# Substitutions in a minibinder against a DUF1652 domain-containing protein

The target is a DUF1652 domain-containing protein from *Pseudomonas capsici*.

Target sequence: MFSRIELQHMLEKAFLPTLCNCSFTDEGYMTLELFGPQSLVPDMLVSDIQIAKIHNGRALAELVRETKREALLLKLEGQELPRQAG

Starting binder sequence: MKIEEFLEIFEDELEILKENPELDGSIKFKDYEIFIFPVDEKGKIKFMIIIGSDEDPKGTYFIAKSIKEALEKTLKILEKLLKNQ

Modelled complex:
Amino acid sequence: MFSRIELQHMLEKAFLPTLCNCSFTDEGYMTLELFGPQSLVPDMLVSDIQIAKIHNGRALAELVRETKREALLLKLEGQELPRQAG
Amino acid sequence: MKIEEFLEIFEDELEILKENPELDGSIKFKDYEIFIFPVDEKGKIKFMIIIGSDEDPKGTYFIAKSIKEALEKTLKILEKLLKNQ
Repeated sequence: MFSRIELQHMLEKAFLPTLCNCSFTDEGYMTLELFGPQSLVPDMLVSDIQIAKIHNGRALAELVRETKREALLLKLEGQELPRQAG
Repeated sequence: MKIEEFLEIFEDELEILKENPELDGSIKFKDYEIFIFPVDEKGKIKFMIIIGSDEDPKGTYFIAKSIKEALEKTLKILEKLLKNQ
């Protein structure tokens, strides 16, 4: 199992240059906040991540991969959503 | 596949990811899966490598500062894992 310090260090680096803030609750849950360049509010929030489910390298890698996939999907939706009103 | 063949595929993937750091990749080698996450740390592309298998409750991970380092460290880790099986 990964320690909270290990998770924080890995996850906050995994999304660079996108900034990631990794925080934990006393109940063993983790929240990831992803910030786009120059953004003061997170572009994406992944909450209620159960730390106990991140039990090996594969589980950690899958979390990183899914988080990056969701962030990419939001970026693509943003590119399609801003339509100029006539 | 053989270790030499794996290293060629791994190097090619690292080159692609260095030029496309928003992507990620993985390569299966025997009972292991090698995950590759490029990270842009202060303008330098580094590689977070995670090596895992279903039989290892905690895999090996590291951050390589270059493709050469990623290849060398992954090879050493894989050779050690295969020797201990």

All structures and binding effects here are model predictions, and experiments might show otherwise.

## Trial 1

I50M/K58W/Y61H weakens predicted binding relative to the parent, here the starting binder. The binder's loop residue Trp58 spreads over target Met1, Phe2 and Ile54 to Asn56, but gives up the lysine's salt bridge to target Glu6. On the binder's strands, His61 lacks the tyrosine's hydrogen bond to that glutamate, and Met50 loses target Ala61. The added packing may not repay these losses.

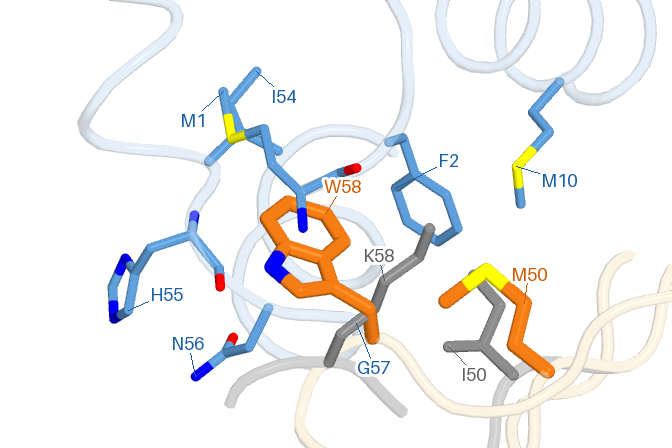
K58W and I50M near target Met1, Phe2, Met10 and Ile54 to Gly57, with old side chains gray, new ones orange and target residues blue. These views use one predicted model apiece and draw its polar contacts as dashes; some don't hold up in repeat predictions, and the text doesn't count them.

## Trial 2

With D40E/Y61L, predicted binding is essentially unchanged, and the parent stays. Binder Leu61 still packs against target Phe2 and Met10 but cannot hydrogen-bond to Glu6, suggesting that this bond is dispensable. On the binder's second strand, Glu40 only grazes target Pro17, against which the aspartate packed.

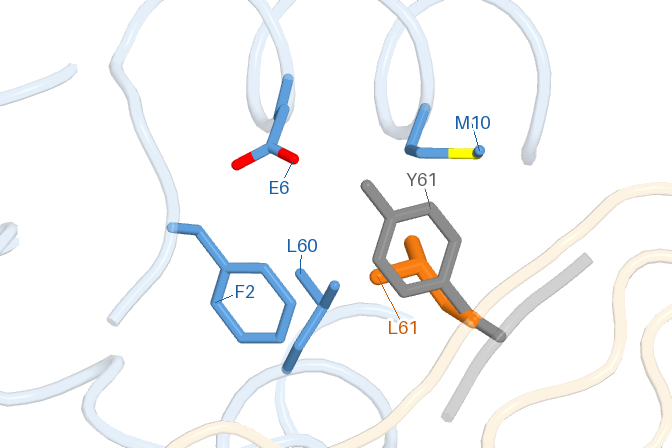
Y61L with target Phe2, Glu6, Met10 and Leu60.

## Trial 3

F37V/P57L is expected to hurt binding. On the binder's second strand, Phe37 covers the target's helical Ala61, Val64 and Arg65, whereas valine reaches only Val64 and may be too small. Binder Asp24 also loses its salt bridge to target Arg65. Loop position 57 of the binder makes little contact as either residue.

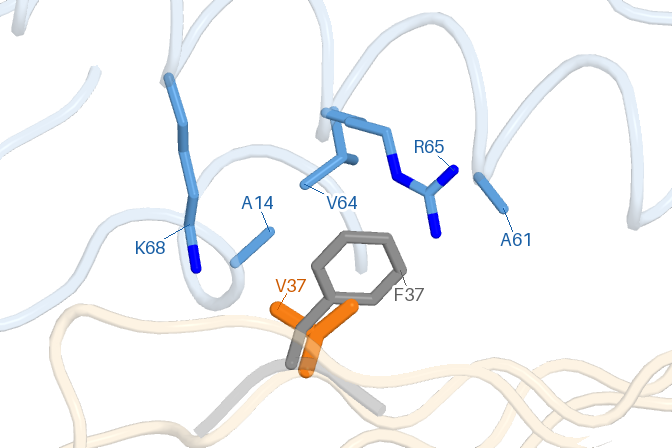
F37V with target Ala14, Ala61, Val64, Arg65 and Lys68.

## Trial 4

Predicted binding is stronger with D24V/G52T, which becomes the parent. In a binder loop, Val24 trades the aspartate's salt bridge with target Arg65 for a backbone hydrogen bond to it, and adds packing against target Val64. A nonpolar side chain plausibly suits that valine and the arginine's aliphatic stem. Binder Thr52 only brushes target Gly57, but the backbones of binder Pro21 and Pro57 gain hydrogen bonds to target Lys68 and Gly57, so credit may be shared.

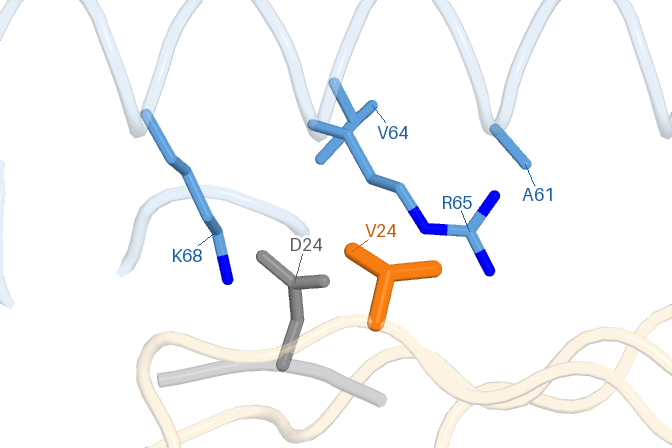
D24V with target Ala61, Val64, Arg65 and Lys68.

## Trial 5

E22D/E41L gives weaker predicted binding. Binder Glu41, on the second strand, pairs with target Lys13 and packs against Leu16. Leucine cannot form the salt bridge and scarcely reaches Leu16. This is the likelier cause, since either acid at binder loop position 22 only skims target Lys68.

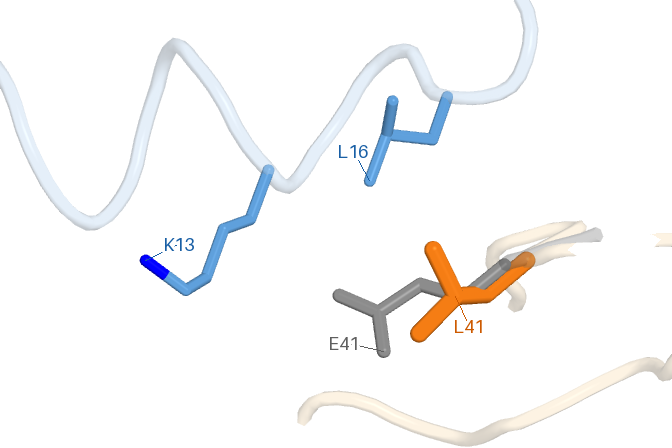
E41L with target Lys13 and Leu16.

## Trial 6

The pair E33D/M48V is expected to hurt. Binder Asp33 preserves the salt bridge to target Arg58. On the third strand, however, binder Met48 lies across target Met10 and Ala14, while valine hardly reaches even Met10. The patch probably needs a longer hydrophobic side chain.

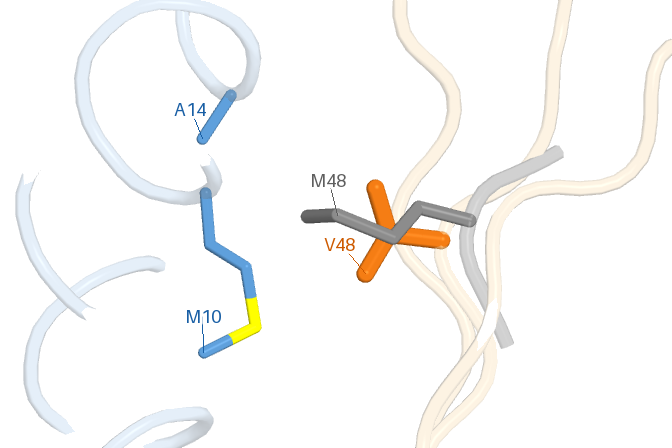
M48V with target Met10 and Ala14.

## Trial 7

P21E/D40M lowers predicted affinity. Binder Glu21 retains the backbone hydrogen bond to target Lys68. Binder Met40 still packs on target Pro17 and adds a main-chain hydrogen bond with Leu16. These contacts do not explain the decline.

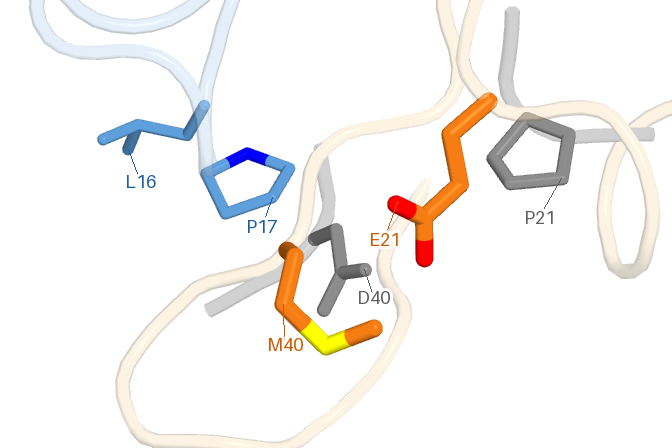
D40M and P21E, with target Leu16 and Pro17.

## Trial 8

F37I/P57E is expected to help and is carried forward. Binder Ile37 keeps target Val64 and exchanges Ala61 for Ala14, so its branched side chain may fit better between these helical segments. Binder Glu57 lacks the proline's main-chain bond to target Gly57. Elsewhere, binder Val24 gains packing on target Lys68, and binder Asp54 pairs with target Arg58. Neither substitution's share is isolated.

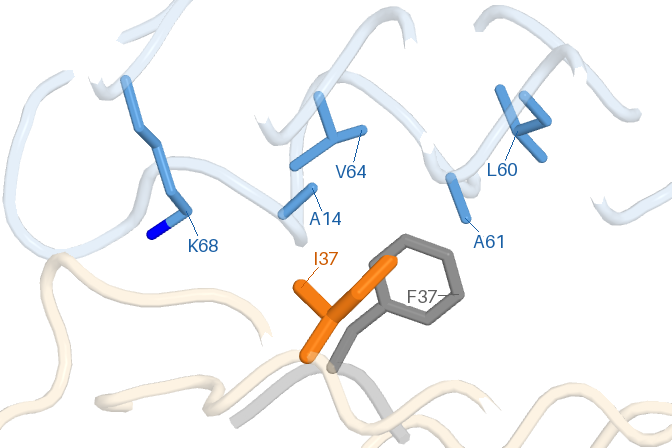
F37I with target Ala14, Leu60, Ala61, Val64 and Lys68.

## Trial 9

Predicted binding is much weaker with V24T/E57P/Y61K. Binder Thr24 resembles valine in shape but is more polar, and it loses target Val64 and Arg65, keeping only Lys68. Binder Ser26 also stops hydrogen-bonding to Arg65. Binder Lys61 still packs on target Phe2 and Met10, but loses the bond to Glu6 and brings charge to a hydrophobic patch. Both changes could outweigh the main-chain bond that binder Pro57 restores to target Gly57.

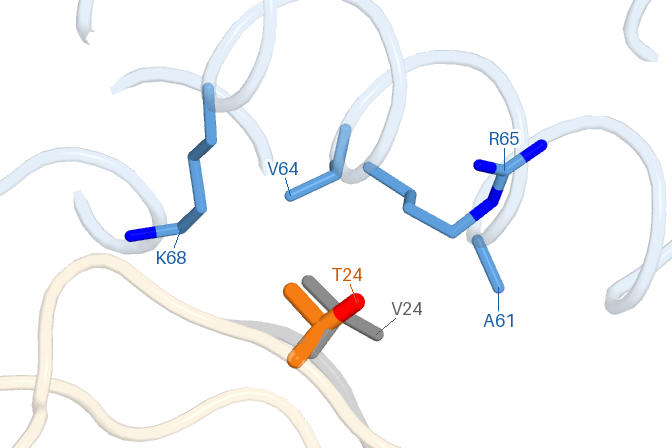
V24T with target Ala61, Val64, Arg65 and Lys68.

## Trial 10

D40S/I50V/I63L is expected to hurt substantially. On the binder's fourth strand, Leu63 loses the isoleucine's packing against target Lys13, and binder Asp54 separates from target Arg58. Binder Ser40 and Val50 retain target Pro17 and Gly57, respectively. Side-chain shape and bulk on the sheet may matter, though the contacts only partly account for so large a drop.

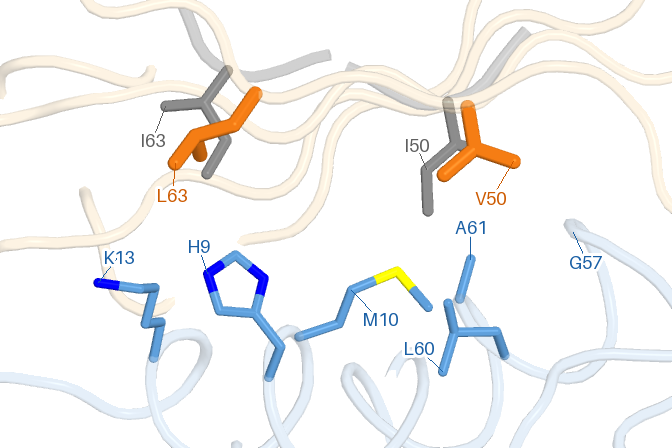
I50V and I63L with target His9, Met10, Lys13, Gly57, Leu60 and Ala61.

## Trial 11

P21L/S26E strengthens predicted binding and becomes the parent. On the binder's first strand, Ser26 hydrogen-bonds to target Arg65, whereas the longer, negatively charged glutamate forms salt bridges with both Arg58 and Arg65. Binder Leu21 keeps the backbone bond to target Lys68. Charge pairing is a plausible contributor, as are new main-chain bonds from binder Asp40 and Glu57 to target Leu16 and Gly57.

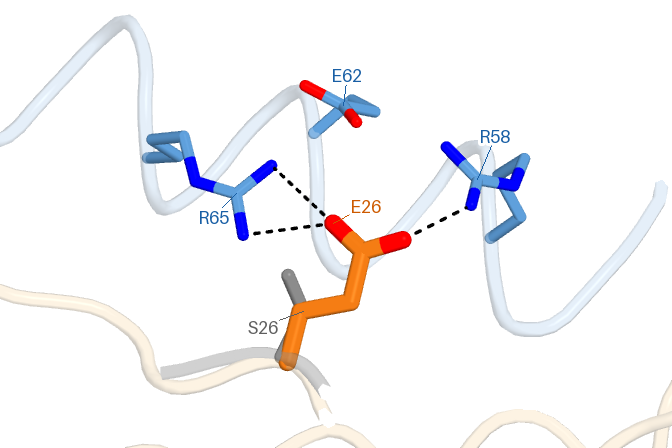
S26E with target Arg58, Glu62 and Arg65.

## Trial 12

I37F/Y61F leaves predicted binding weaker. The restored binder Phe37 packs on target Ala61 in place of Ala14 and Val64, and binder Val24 loses target Lys68. Binder Phe61 meets target Met10 as the tyrosine does, so the result points toward a preference for isoleucine at position 37.

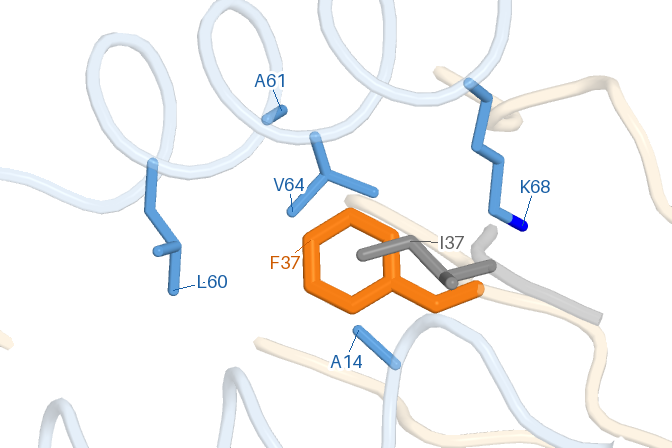
I37F with target Ala14, Leu60, Ala61, Val64 and Lys68.

## Trial 13

The double reversion V24D/E26S is expected to hurt. Binder Asp24 forms a salt bridge with target Lys68 but abandons Val64 and Arg65, while binder Ser26 has no stable partner. The new ion pair apparently cannot replace the valine's contacts together with the glutamate's bridges to the target arginines.

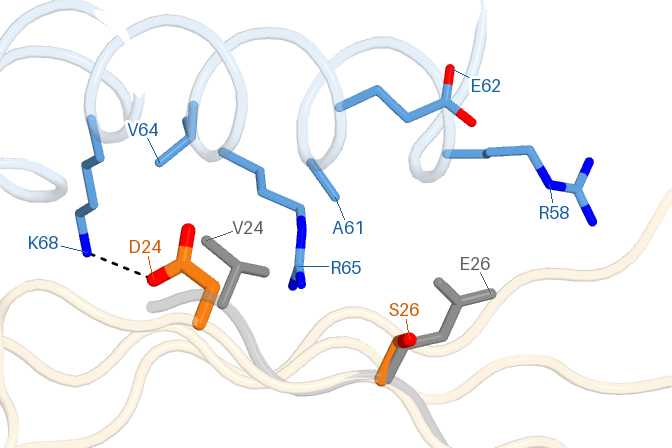
V24D and E26S with target Arg58, Ala61, Glu62, Val64, Arg65 and Lys68.

## Trial 14

Predicted affinity falls with E33Y/I37L. Binder Tyr33 rests against target Arg58 but cannot pair with its charge. Binder Leu37, branched farther from the backbone than isoleucine, keeps target Val64 and misses Ala14. Binder Val24 also loses its bond to target Arg65 and its packing on Lys68. Either substitution could be responsible.

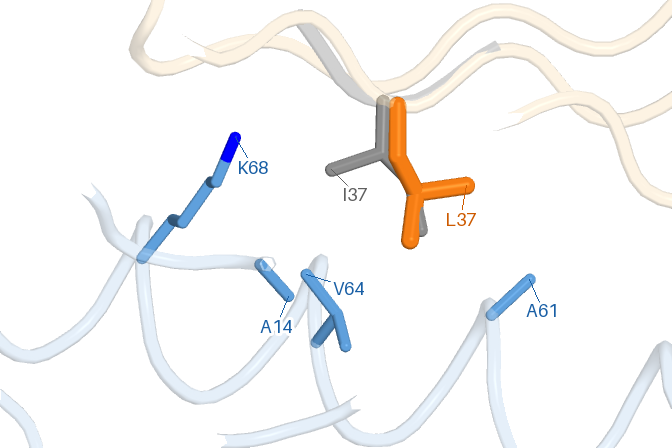
I37L with target Ala14, Ala61, Val64 and Lys68.

## Trial 15

E22Y/E26S makes no clear difference to predicted binding, so the parent is kept. Binder Ser26 forfeits the salt bridges to target Arg58 and Arg65, while binder Tyr22 packs on target Leu72, which the glutamate merely grazes. Either the new packing offsets the loss, or those bridges matter less than trial 11 suggests.

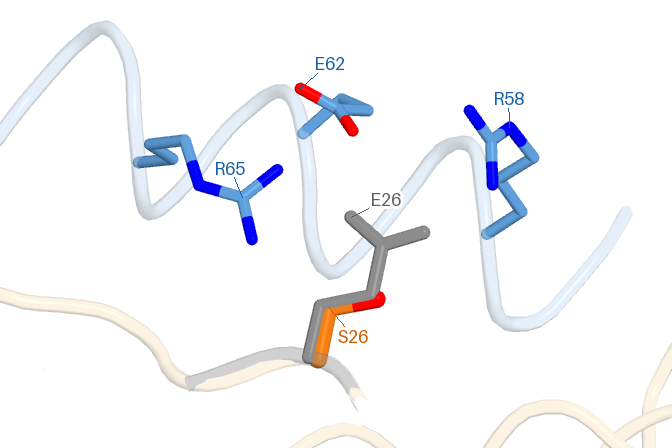
E26S with target Arg58, Glu62 and Arg65.

## Trial 16

E22N/V39I/D40V is expected to help and is adopted as the parent. Binder Asn22 packs on target Leu72, and the larger binder Ile39 extends from target Ala14 to Leu16. Binder Val40 keeps the main-chain bond with Leu16 and the packing on target Pro17. Valine favors strand geometry, which may distinguish it from the methionine of trial 7, although no substitution here is tested alone.

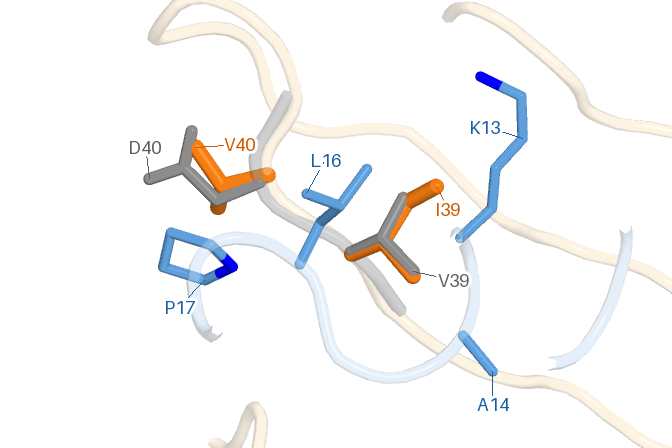
V39I and D40V with target Lys13, Ala14, Leu16 and Pro17.

## Trial 17

Predicted binding holds about level with I50L/K58R, and the pair is not adopted. Binder Arg58 packs on target Phe2 and forms a salt bridge with Glu6, both of which the parent's lysine only brushes. Binder Leu50 shifts from target Met10 and Gly57 to Leu60. The effects may cancel, or both may be small.

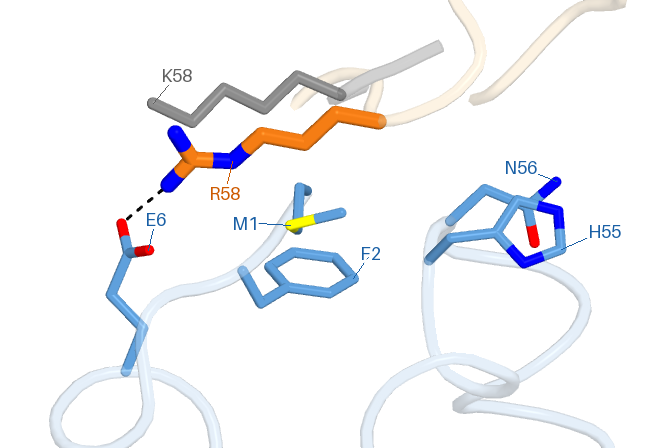
K58R with target Met1, Phe2, Glu6, His55 and Asn56.

## Trial 18

G25E/E26W weakens predicted binding. Neither new residue on the binder's first strand holds a target contact. The salt bridges to target Arg58 and Arg65 disappear, as does the backbone bond from binder Val24 to Arg65. Given trial 15, the lost bridges may not be the whole cause: tryptophan's bulk or the removal of glycine could disturb the adjoining loop.

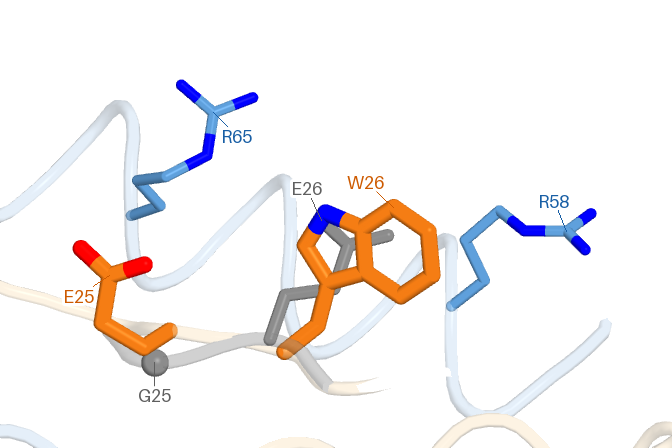
E26W and G25E with target Arg58 and Arg65.

## Final design and target preferences

The best design overall comes from trial 16 and carries P21L/E22N/D24V/S26E/F37I/V39I/D40V/G52T/P57E. Its predicted binding is much stronger than that of the starting binder, and its interface is modelled with confidence.

Final binder sequence: MKIEEFLEIFEDELEILKENLNLVGEIKFKDYEIFIIPIVEKGKIKFMIIITSDEDEKGTYFIAKSIKEALEKTLKILEKLLKNQ

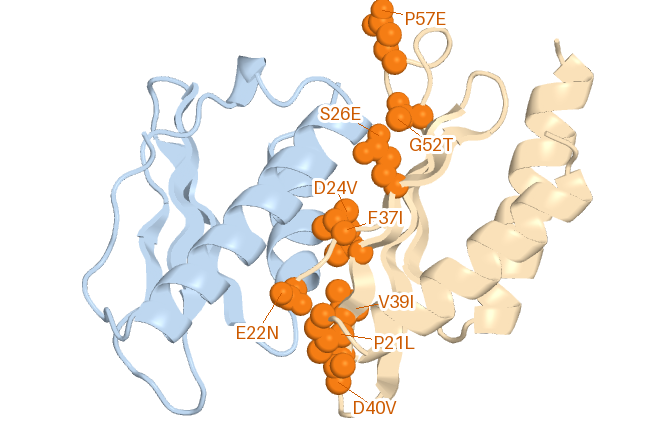
The final complex, with the target pale blue, the binder pale orange and side chains that differ from the start as orange spheres.

The predictions favor a hydrophobic sheet face with acids placed beside the target's basic residues, though each preference is inferred from combined substitutions. Binder Ile37 spans target Ala14 and Val64, and designs with phenylalanine or leucine there fare worse. Binder Ile39 and Val40 cover target Ala14, Leu16 and Pro17. Binder Met48, Ile50 and Tyr61 gather around target Met10, binder Phe35 lies on target Arg58 and Ala61, and binder Ile63 rests on target Lys13.

In the binder's loop, the predictions favor nonpolar Val24 against target Val64, Arg65 and Lys68, with a residue at 22 that reaches target Leu72. Among the charges, they favor binder Glu41 opposite target Lys13, an acid at binder position 33 opposite target Arg58 and, less certainly, binder Glu26 between target Arg58 and Arg65.

The changes to avoid, on these predictions, are polar residues at binder position 24, shrinking 37 or 48 to valine, and removing the charge at 33 or 41. Lysine at 61 and the I50V/I63L combination also warrant caution, since they appear in the designs with the largest predicted losses.